# Editing an antibody Fv against immunoglobulin superfamily member 3

The target is an Ig-like C2-type domain of human immunoglobulin superfamily member 3: PIIVLPLKSSISVEVASNASVILEGEDLRFSCSVRTAGRPQGRFSVIWQLVDRQNRRSNIMWLDRDGTVQPGSSYWERSSFGGVQMEQVQPNSFSLGIFNSRKEDEGQYECHVTEWVRAVDGEWQIVGERRASTPISIT

The starting Fv, numbered sequentially along each chain: VH: EVKLEESGGGLVQPGGSMKLSCAASGFEIDDIEVDWVRQSPEKGLEWVAEIDNDEDKGAIHYAESVKGRFTVSRDDSKSSVYLQMNSLRAEDTGIYYCSGLTRHYWGQGTLVTVSA VL: QVVLTQSPGIMSASPGEKVTITCSASSSADDIYWFQQKPGTSPKLWIYSDPPRKSGVPARFRGSGSGTSYSLTISRMEAEDAATYYCQQENAKPYTFGGGTKLEIK

Predicted structure:
């Protein structure tokens, strides 16, 4: 018989940036690092979001479990010219780059991580989520 | 199996109190954000409250219509989230759902009827 | 708060027909989530802009839109698609739902 271990997910997320205050036109670089208790066959999906001073949330970039990356609707054009980029640099490490920054890029940058595991029937199930953020001021 | 299950609904008089439970299985309840959403024929789907997945700093937010009357709490030892409803009004009648894991899981709902 | 207005409130479609339902937001929203609900069951997340997509949703369903105007399209109606569909925003608290579109099969 298949041995079914108790599912326990305890993930933690850290967000770091190259600076907390930058000048308009400078580049922003972020990393989102995920630690987990170690579920076999686990995968992550990641959304980078901006929360502005009016507490309005915008999706910047998504990365799916298979590594597929898509820009948010407000960032479609910037992404097409390489002004916003996202990459999975390690299995549990995800970068975001915002180049030639603008004043409207100011706010809380949030990494929202969703954890997926493969169930015994071969389907993926979401089993956890965690967020972390870091503030950016643009002068 | 990952599952959320509500319980505790029933008939109650206006001004009364009721406590709903949302039990989680297949994952740790403190690993997710849990939302309470209710549904009635008059108002459709209405977000009620949420509790964040950061149990040490877990933010709790309420819809304006229930603020001061409803309280959300979490008991990790029982893998459960609760909705304490006080000073109930007829307009609170509806099916109450808990949902989590980016809205991928919803319980079956529990009916709350507030009627004289 | 962000008000979501769905249109139409109720409609019927024959098998094979293309169906479009709309969701208009009172202020700009980045993404709109869509839920399907059948009588006696809880809502199910059906279409969303955030990965991952819910497993089991037929390819004939597509979401589109941006800003204040969003739609859910069924390219070819099937009997199993009869349900009530709701849109939701989570750009700002309080999170809000549209009033629903009841889709019936002819």
């Amino acid at each position: 018989p298949i041995i079914v271990l108790p599912l326990k997910s305890s993930i933690s997320v850290e967000v770091a940036s190259n600076a907390s205050v930058i000048l308009e036109g400078e580049d922003l670089r972020f990393s989102c690092s995920v630690r987990t208790a170690g579920r076999p066959q686990g995968r992550f999906s990641v959304i980078w979001q901006l929360v502005d001073r009016q507490n309005r949330r915008s999706n910047i970039m998504w990365l799916d479990r298979d590594g597929t990356v898509q820009p948010g609707s407000s960032y479609w054009e910037r992404s097409s010219f390489g002004g916003v980029q996202m990459e999975q640099v390690q299995p549990n490490s995800f970068s975001l780059g915002i180049f030639n920054s603008r004043k409207e890029d100011e706010g809380q940058y949030e990494c929202h991580v969703t954890e997926w595991v493969r169930a015994v029937d071969g389907e993926w199930q979401i089993v956890g989520e965690r967020r972390a953020s870091t503030p950016i001021s643009i002068t | 199996e990952v599952k959320l299950e509500e319980s505790g609904g029933g008939l109650v008089q206006p001004g009364g109190s009721m406590k709903l439970s949302c039990a989680a299985s297949g994952f740790e309840i403190d690993d997710i954000e849990v939302d309470w959403v209710r549904q009635s024929p008059e108002k459709g789907l209405e977000w009620v409250a949420e509790i964040d997945n950061d149990e040490d700093k877990g933010a709790i937010h309420y819809a304006e219509s229930v603020k001061g009357r409803f309280t959300v709490s979490r008991d990790d030892s029982k893998s459960s989230v609760y909705l304490q409803m006080n000073s109930l009004r007829a307009e609170d009648t509806g099916i109450y759902y808990c949902s989590g894991l980016t809205r991928h899981y919803w319980g079956q709902g529990t009916l709350v009827t507030v009627s004289a | 708060q962000v008000v979501l207005t769905q249109s139409p409130g109720i409609m019927s479609a024959s098998p094979g027909e293309k169906v479009t339902i709309t969701c208009s937001a009172s202020s700009s929203a980045d993404d709109i989530y869509w839920f399907q609900q059948k009588p006696g069951t809880s809502p199910k997340l059906w279409i969303y802009s955030d990965p991952p997509r819910k497993s089991g949703v037929p390819a004939r369903f597509r979401g589109s839109g941006s800003g204040t105007s969003y739609s859910l399209t069924i390219s070819r109606m099937e009997a199993e698609d009869a349900a009530t569909y709701y849109c939701q925003q989570e750009n700002a608290k309080p999170y809000t739902f549209g009033g629903g579109t009841k889709l019936e099969i002819k």

All structures and binding outcomes here are computed predictions, not measurements.

## Mutant 1

The edits are H:D30->S and L:P52->I (H: and L: mark the binder's heavy and light chains; unprefixed residues are the target's). H:D30 grazes R130, while L:P52 has no steady partner.

The pair is predicted to diminish binding, so the starting design remains the parent. The mutant cannot be placed reliably, leaving no contacts to interpret.

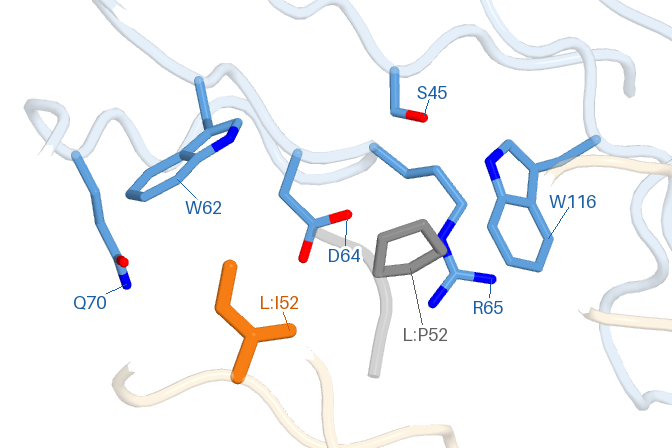
L:P52->I overlaid on the parent's pose near W62, D64 and R65, with the old side chain gray, the new orange and target residues blue. Each close-up shows one of several predicted models, with close polar atoms joined by dashes; the text counts only contacts that most of the models share.

## Mutant 2

Now L:P52->I comes alone, replacing the same proline in CDR-L2.

It comes out behind in the prediction, again without a dependable pose. Since proline restricts the backbone, its role may be to shape the loop.

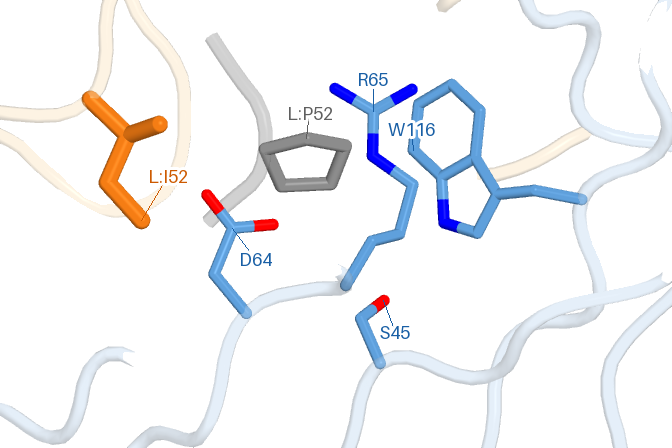
L:P52->I laid onto the parent's pose beside S45, D64, R65 and W116.

## Mutant 3

This mutant combines H:E28->K, L:D30->E and L:D50->E. H:E28 brushes S9 and L:D50 brushes N59. L:D30 rests against S58 and hydrogen-bonds to S73, S74 and the N59 backbone.

Predicted binding is essentially unchanged, and the parent stays. The longer L:E50 bonds to N59 and S73, but L:E30 loses its S73 bond, and H:K28 only skims K8 through S10. Gains and losses may cancel.

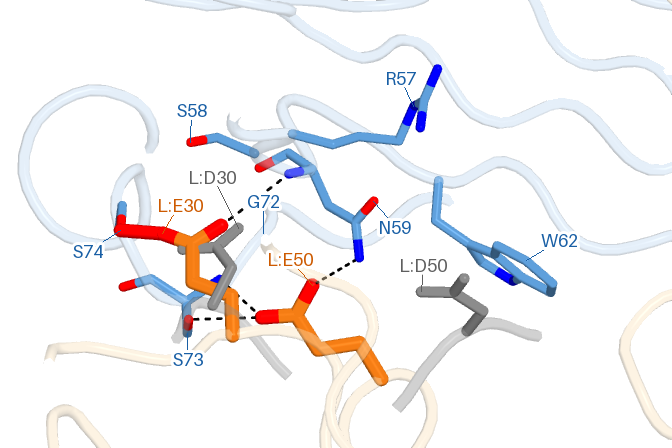
L:D30->E and L:D50->E with S58, N59, S73 and S74.

## Mutant 4

H:E28->K returns with H:E55->N. The first glutamate just reaches S9; the second, in CDR-H2, makes no lasting contact.

Together they are predicted to boost binding, and this becomes the parent. H:K28 lies against L7 and K8. H:N55 pairs backbone to backbone with R131, contacts A132 and bonds to the S133 backbone, while H:D56 gains a salt bridge to R130. Removing a charge from this very acidic loop may let it settle along the target strand, though neither edit is isolated.

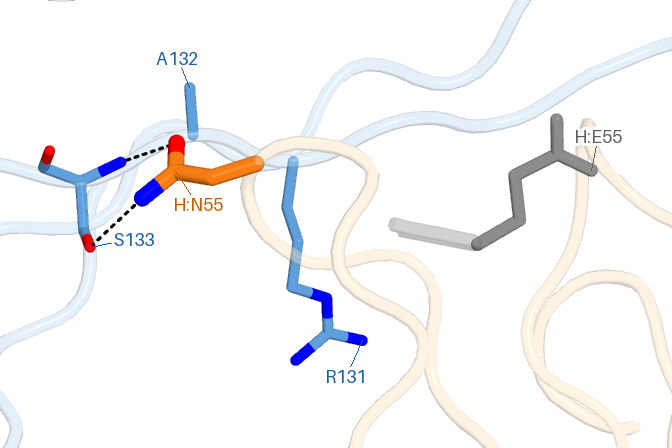
H:E55->N beside R131, A132 and S133, with the old binder laid onto the new pose.

## Mutant 5

H:N53->S and H:D54->N alter the same loop. H:N53 bonds to the E129 backbone and leans on R130; H:D54 touches R131 but sits near the like-charged E110.

The mutant falls far behind in the prediction and has no reliable pose. Any relief of repulsion may be outweighed by disturbing the loop's fit.

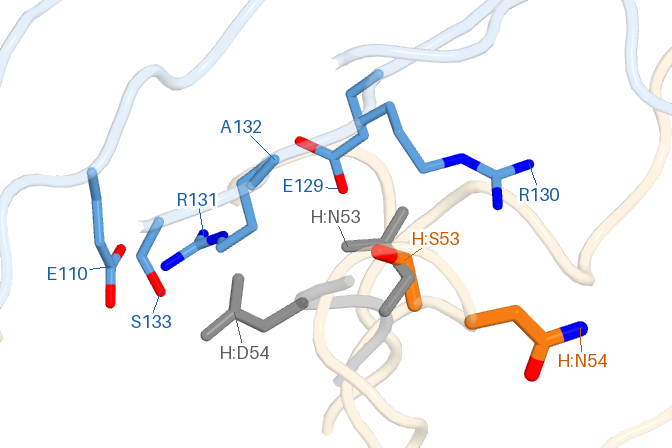
H:N53->S and H:D54->N overlaid on the parent's pose near E110, E129, R130 and R131.

## Mutant 6

The edits are H:T102->P, H:H104->F and L:S28->N. In CDR-H3, H:T102 bonds to E129 through both backbone and side chain, and H:H104 contacts I126. The L:S28 backbone bonds to R56.

The set is predicted to diminish binding. H:F104 adds contact with W116, but H:P102 scarcely reaches E129 and L:N28 lets go of R56. Proline has neither an amide hydrogen nor a hydroxyl to offer a carboxylate, a plausible cost.

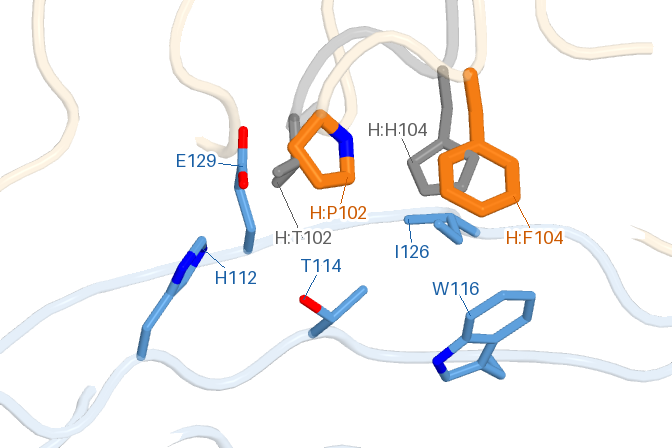
H:T102->P and H:H104->F with H112, W116, I126 and E129.

## Mutant 7

Next come H:D31->E, H:N53->V and L:D31->E. H:D31 touches S9, pairs with the E129 backbone and forms a salt bridge with R130. H:N53 also engages E129 and R130, and L:D31 bonds to N59.

Predicted binding diminishes sharply. No trustworthy pose emerges; the longer acids may overshoot their partners, but the three effects cannot be separated.

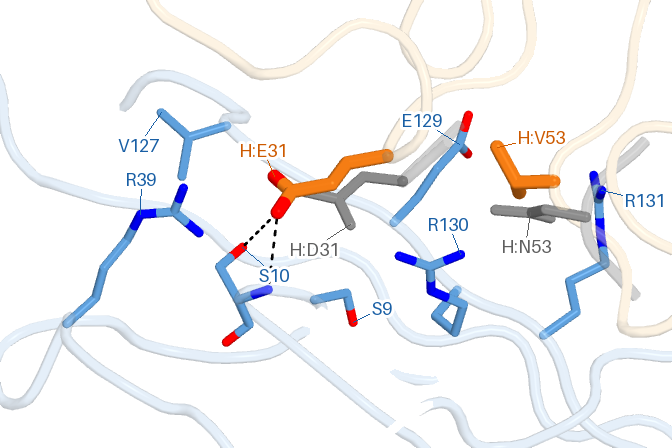
H:D31->E and H:N53->V with S9, S10, E129 and R130.

## Mutant 8

H:D31->Q accompanies L:P51->N and L:S55->L. H:D31 holds its R130 salt bridge, L:P51 sits against W62 and Q70, and L:S55 has no regular partner.

This one comes out behind in the prediction. H:Q31 keeps the E129 backbone pairing and reaches S10 and I11, but forfeits the salt bridge. Neither new light-chain residue engages steadily. The lost charge and lost packing could both contribute.

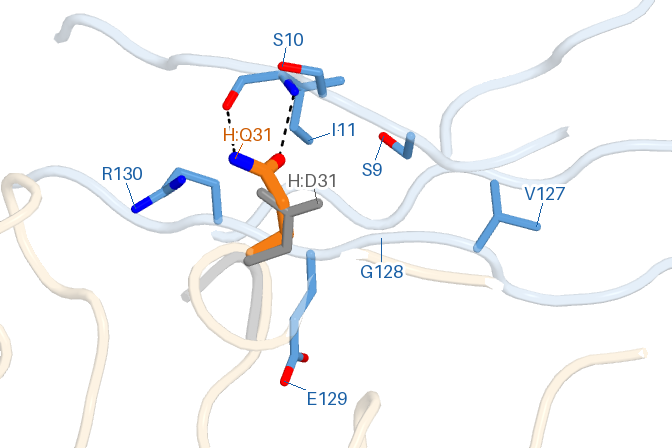
H:D31->Q among S10, I11, E129 and R130.

## Mutant 9

H:T102->K replaces the threonine bonded to E129, and L:P51->W the proline against W62 and Q70.

These edits are predicted to diminish binding. L:W51 keeps both partners and adds D64, while H:K102 lies against H112 without forming a salt bridge to E129. As in mutant 6, losing the threonine's hydrogen bonds is a reasonable suspect.

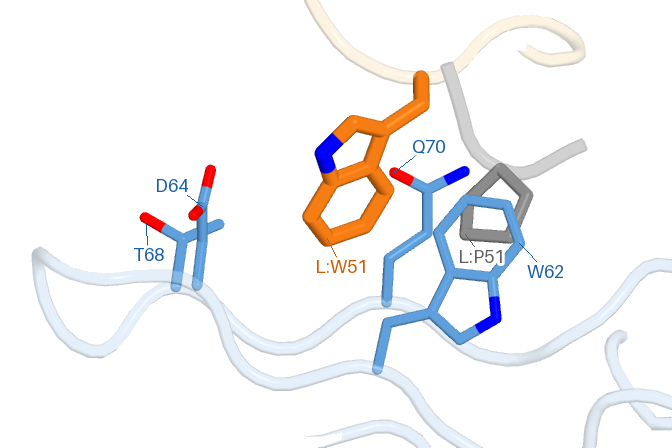
L:P51->W near W62, D64 and Q70, with the old binder laid onto the new pose.

## Mutant 10

The single edit L:A92->Y changes a CDR-L3 alanine that only grazes N55.

It comes out far ahead in the prediction and becomes the parent. The tyrosine lies against N55 and R56, its broad ring probably covering surface that a methyl group cannot reach. Contacts shift elsewhere too: the H:L101 backbone gains a bond to E129, while L:P51 leaves W62.

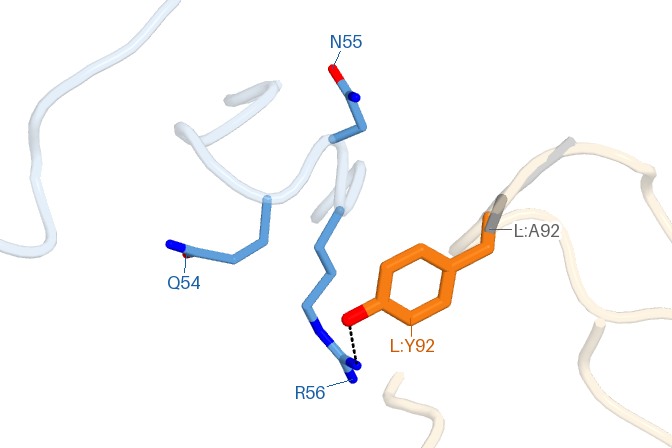
L:A92->Y beside Q54, N55 and R56.

## Mutant 11

L:D30->Y replaces a CDR-L1 aspartate that now bonds to S58 and S74 and, through its backbone, to S73.

The edit is predicted to diminish binding greatly. The tyrosine bonds to R56 and keeps the S73 link, but merely presses against S58 and S74. Bonds from L:S28 to R56, L:Y33 to N59 and H:L101 to E129 disappear. In this parent, the ring seems to unsettle a polar network suited to a small acceptor.

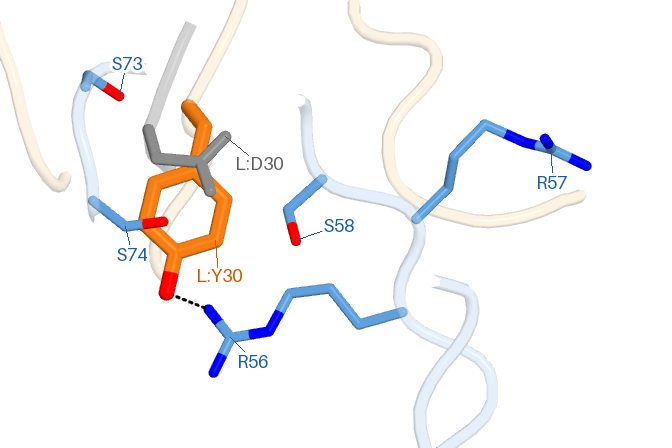
L:D30->Y with R56, S58, S73 and S74.

## Mutant 12

Here the edits are H:D31->N, L:D30->N and L:N91->S. H:D31 engages S10, E129 and R130, and L:D30 holds its serine partners. L:N91 contacts R56 and grips the R57 backbone with both main chain and side chain.

The mutant lands far behind in the prediction. L:N30 retains the serine bonds, but L:S91 keeps only the backbone pairing. R130 loses its salt bridges to H:D31 and H:D56, and D64 its bridge to L:R53. Weaker charge pairing probably contributes.

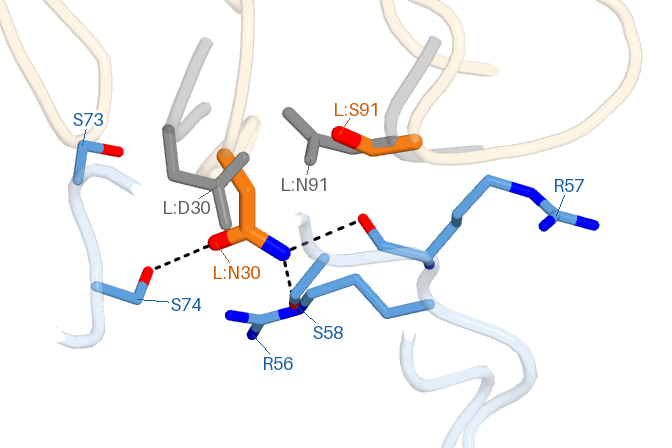
L:D30->N and L:N91->S with R56, R57, S58 and S74.

## Mutant 13

H:N53->V and L:D30->Y reappear with H:L101->A. H:N53 engages E129 and R130, H:L101 lies across I126, G128 and E129, and L:D30 bonds to S58, S73 and S74.

The combination is predicted to boost binding, and all three edits carry forward. H:V53 nestles against E129 and R130, its backbone bonding to R130 and R131. H:A101 touches only I126, H:T102 engages H112 and E129, and H:D52 gains a salt bridge to R131. L:Y30 keeps just its backbone bond to S73.

Since L:D30->Y alone fares badly, the heavy-chain edits evidently compensate for it or accommodate it. Perhaps the smaller alanine lets the loops reseat, though its effect cannot be separated from the valine's.

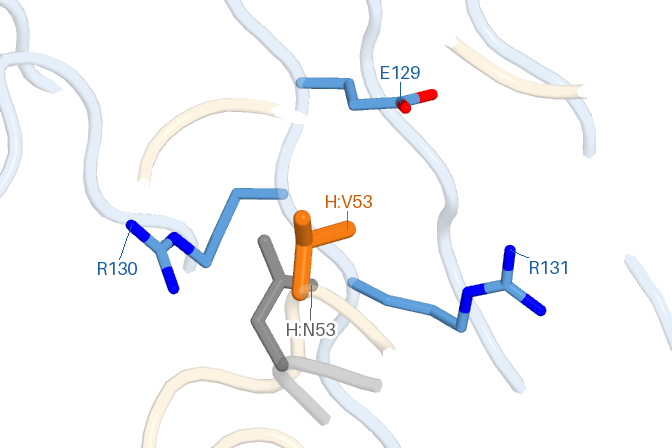
H:N53->V beside E129, R130 and R131.

## Mutant 14

The edits are H:D30->S, H:E33->T and L:A29->V. All three old residues bond through their backbones: H:D30 to R130, H:E33 to the like-charged E129, and L:A29 to R56 and S74.

The prediction puts this mutant far behind. H:S30 keeps its bond and H:T33 replaces repulsion with a hydrogen bond, but L:V29 disengages and H:T102 leaves H112. The branched valine may distort CDR-L1, although the contacts do not fully explain so large a drop.

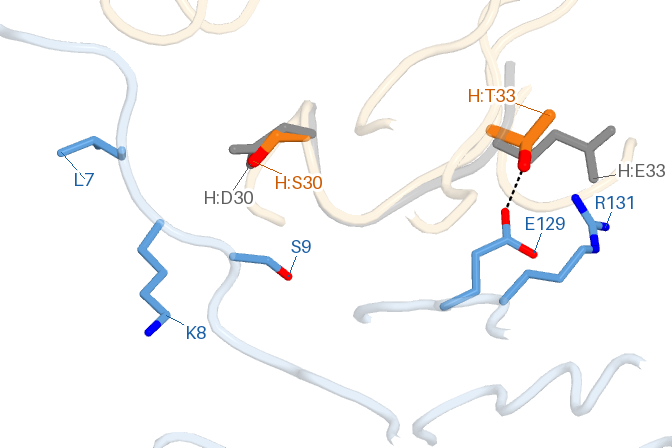
H:D30->S and H:E33->T with K8, S9, E129 and R131.

## What the predictions favor

The best design is mutant 13, far ahead of the start in predicted binding. It carries H:E28->K, H:N53->V, H:E55->N, H:L101->A, L:D30->Y and L:A92->Y.

Its sequence: VH: EVKLEESGGGLVQPGGSMKLSCAASGFKIDDIEVDWVRQSPEKGLEWVAEIDVDNDKGAIHYAESVKGRFTVSRDDSKSSVYLQMNSLRAEDTGIYYCSGATRHYWGQGTLVTVSA VL: QVVLTQSPGIMSASPGEKVTITCSASSSAYDIYWFQQKPGTSPKLWIYSDPPRKSGVPARFRGSGSGTSYSLTISRMEAEDAATYYCQQENYKPYTFGGGTKLEIK

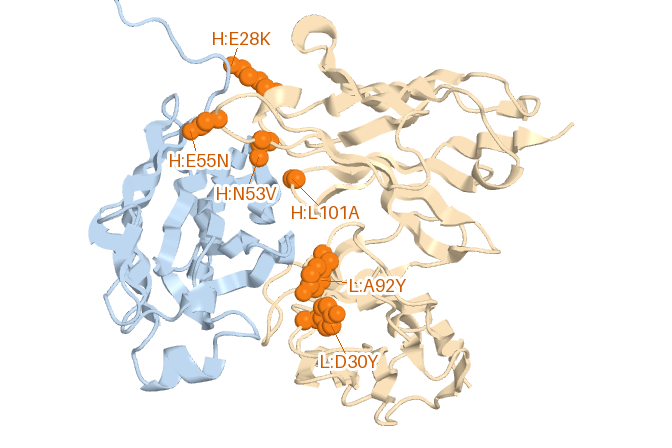
The final complex, with the target pale blue, the binder pale orange and side chains that differ from the start as orange spheres.

The predictions favor a heavy chain that follows the strand from Q125 to R131. That means aspartates at H:31 and H:52 for R130 and R131, a small hydrogen-bond donor at H:102 for E129, and neutral H:V53 and H:N55 pairing with the R131 backbone. H:A101, H:H104 and H:Y105 cover I126.

In the light chain, the clearest single predicted gain is an aromatic ring at L:92 against R56. Polar L:N91 holds the R57 backbone, L:D31 and L:Y33 bond to N59, and basic L:R53 meets D64 and D66.

The predictions argue against isoleucine in place of L:P52, and against tyrosine at L:30 without the accompanying heavy-chain edits. Less certainly, because these edits come in groups, they disfavor replacing H:D31, H:T102 or L:P51, or enlarging L:A29.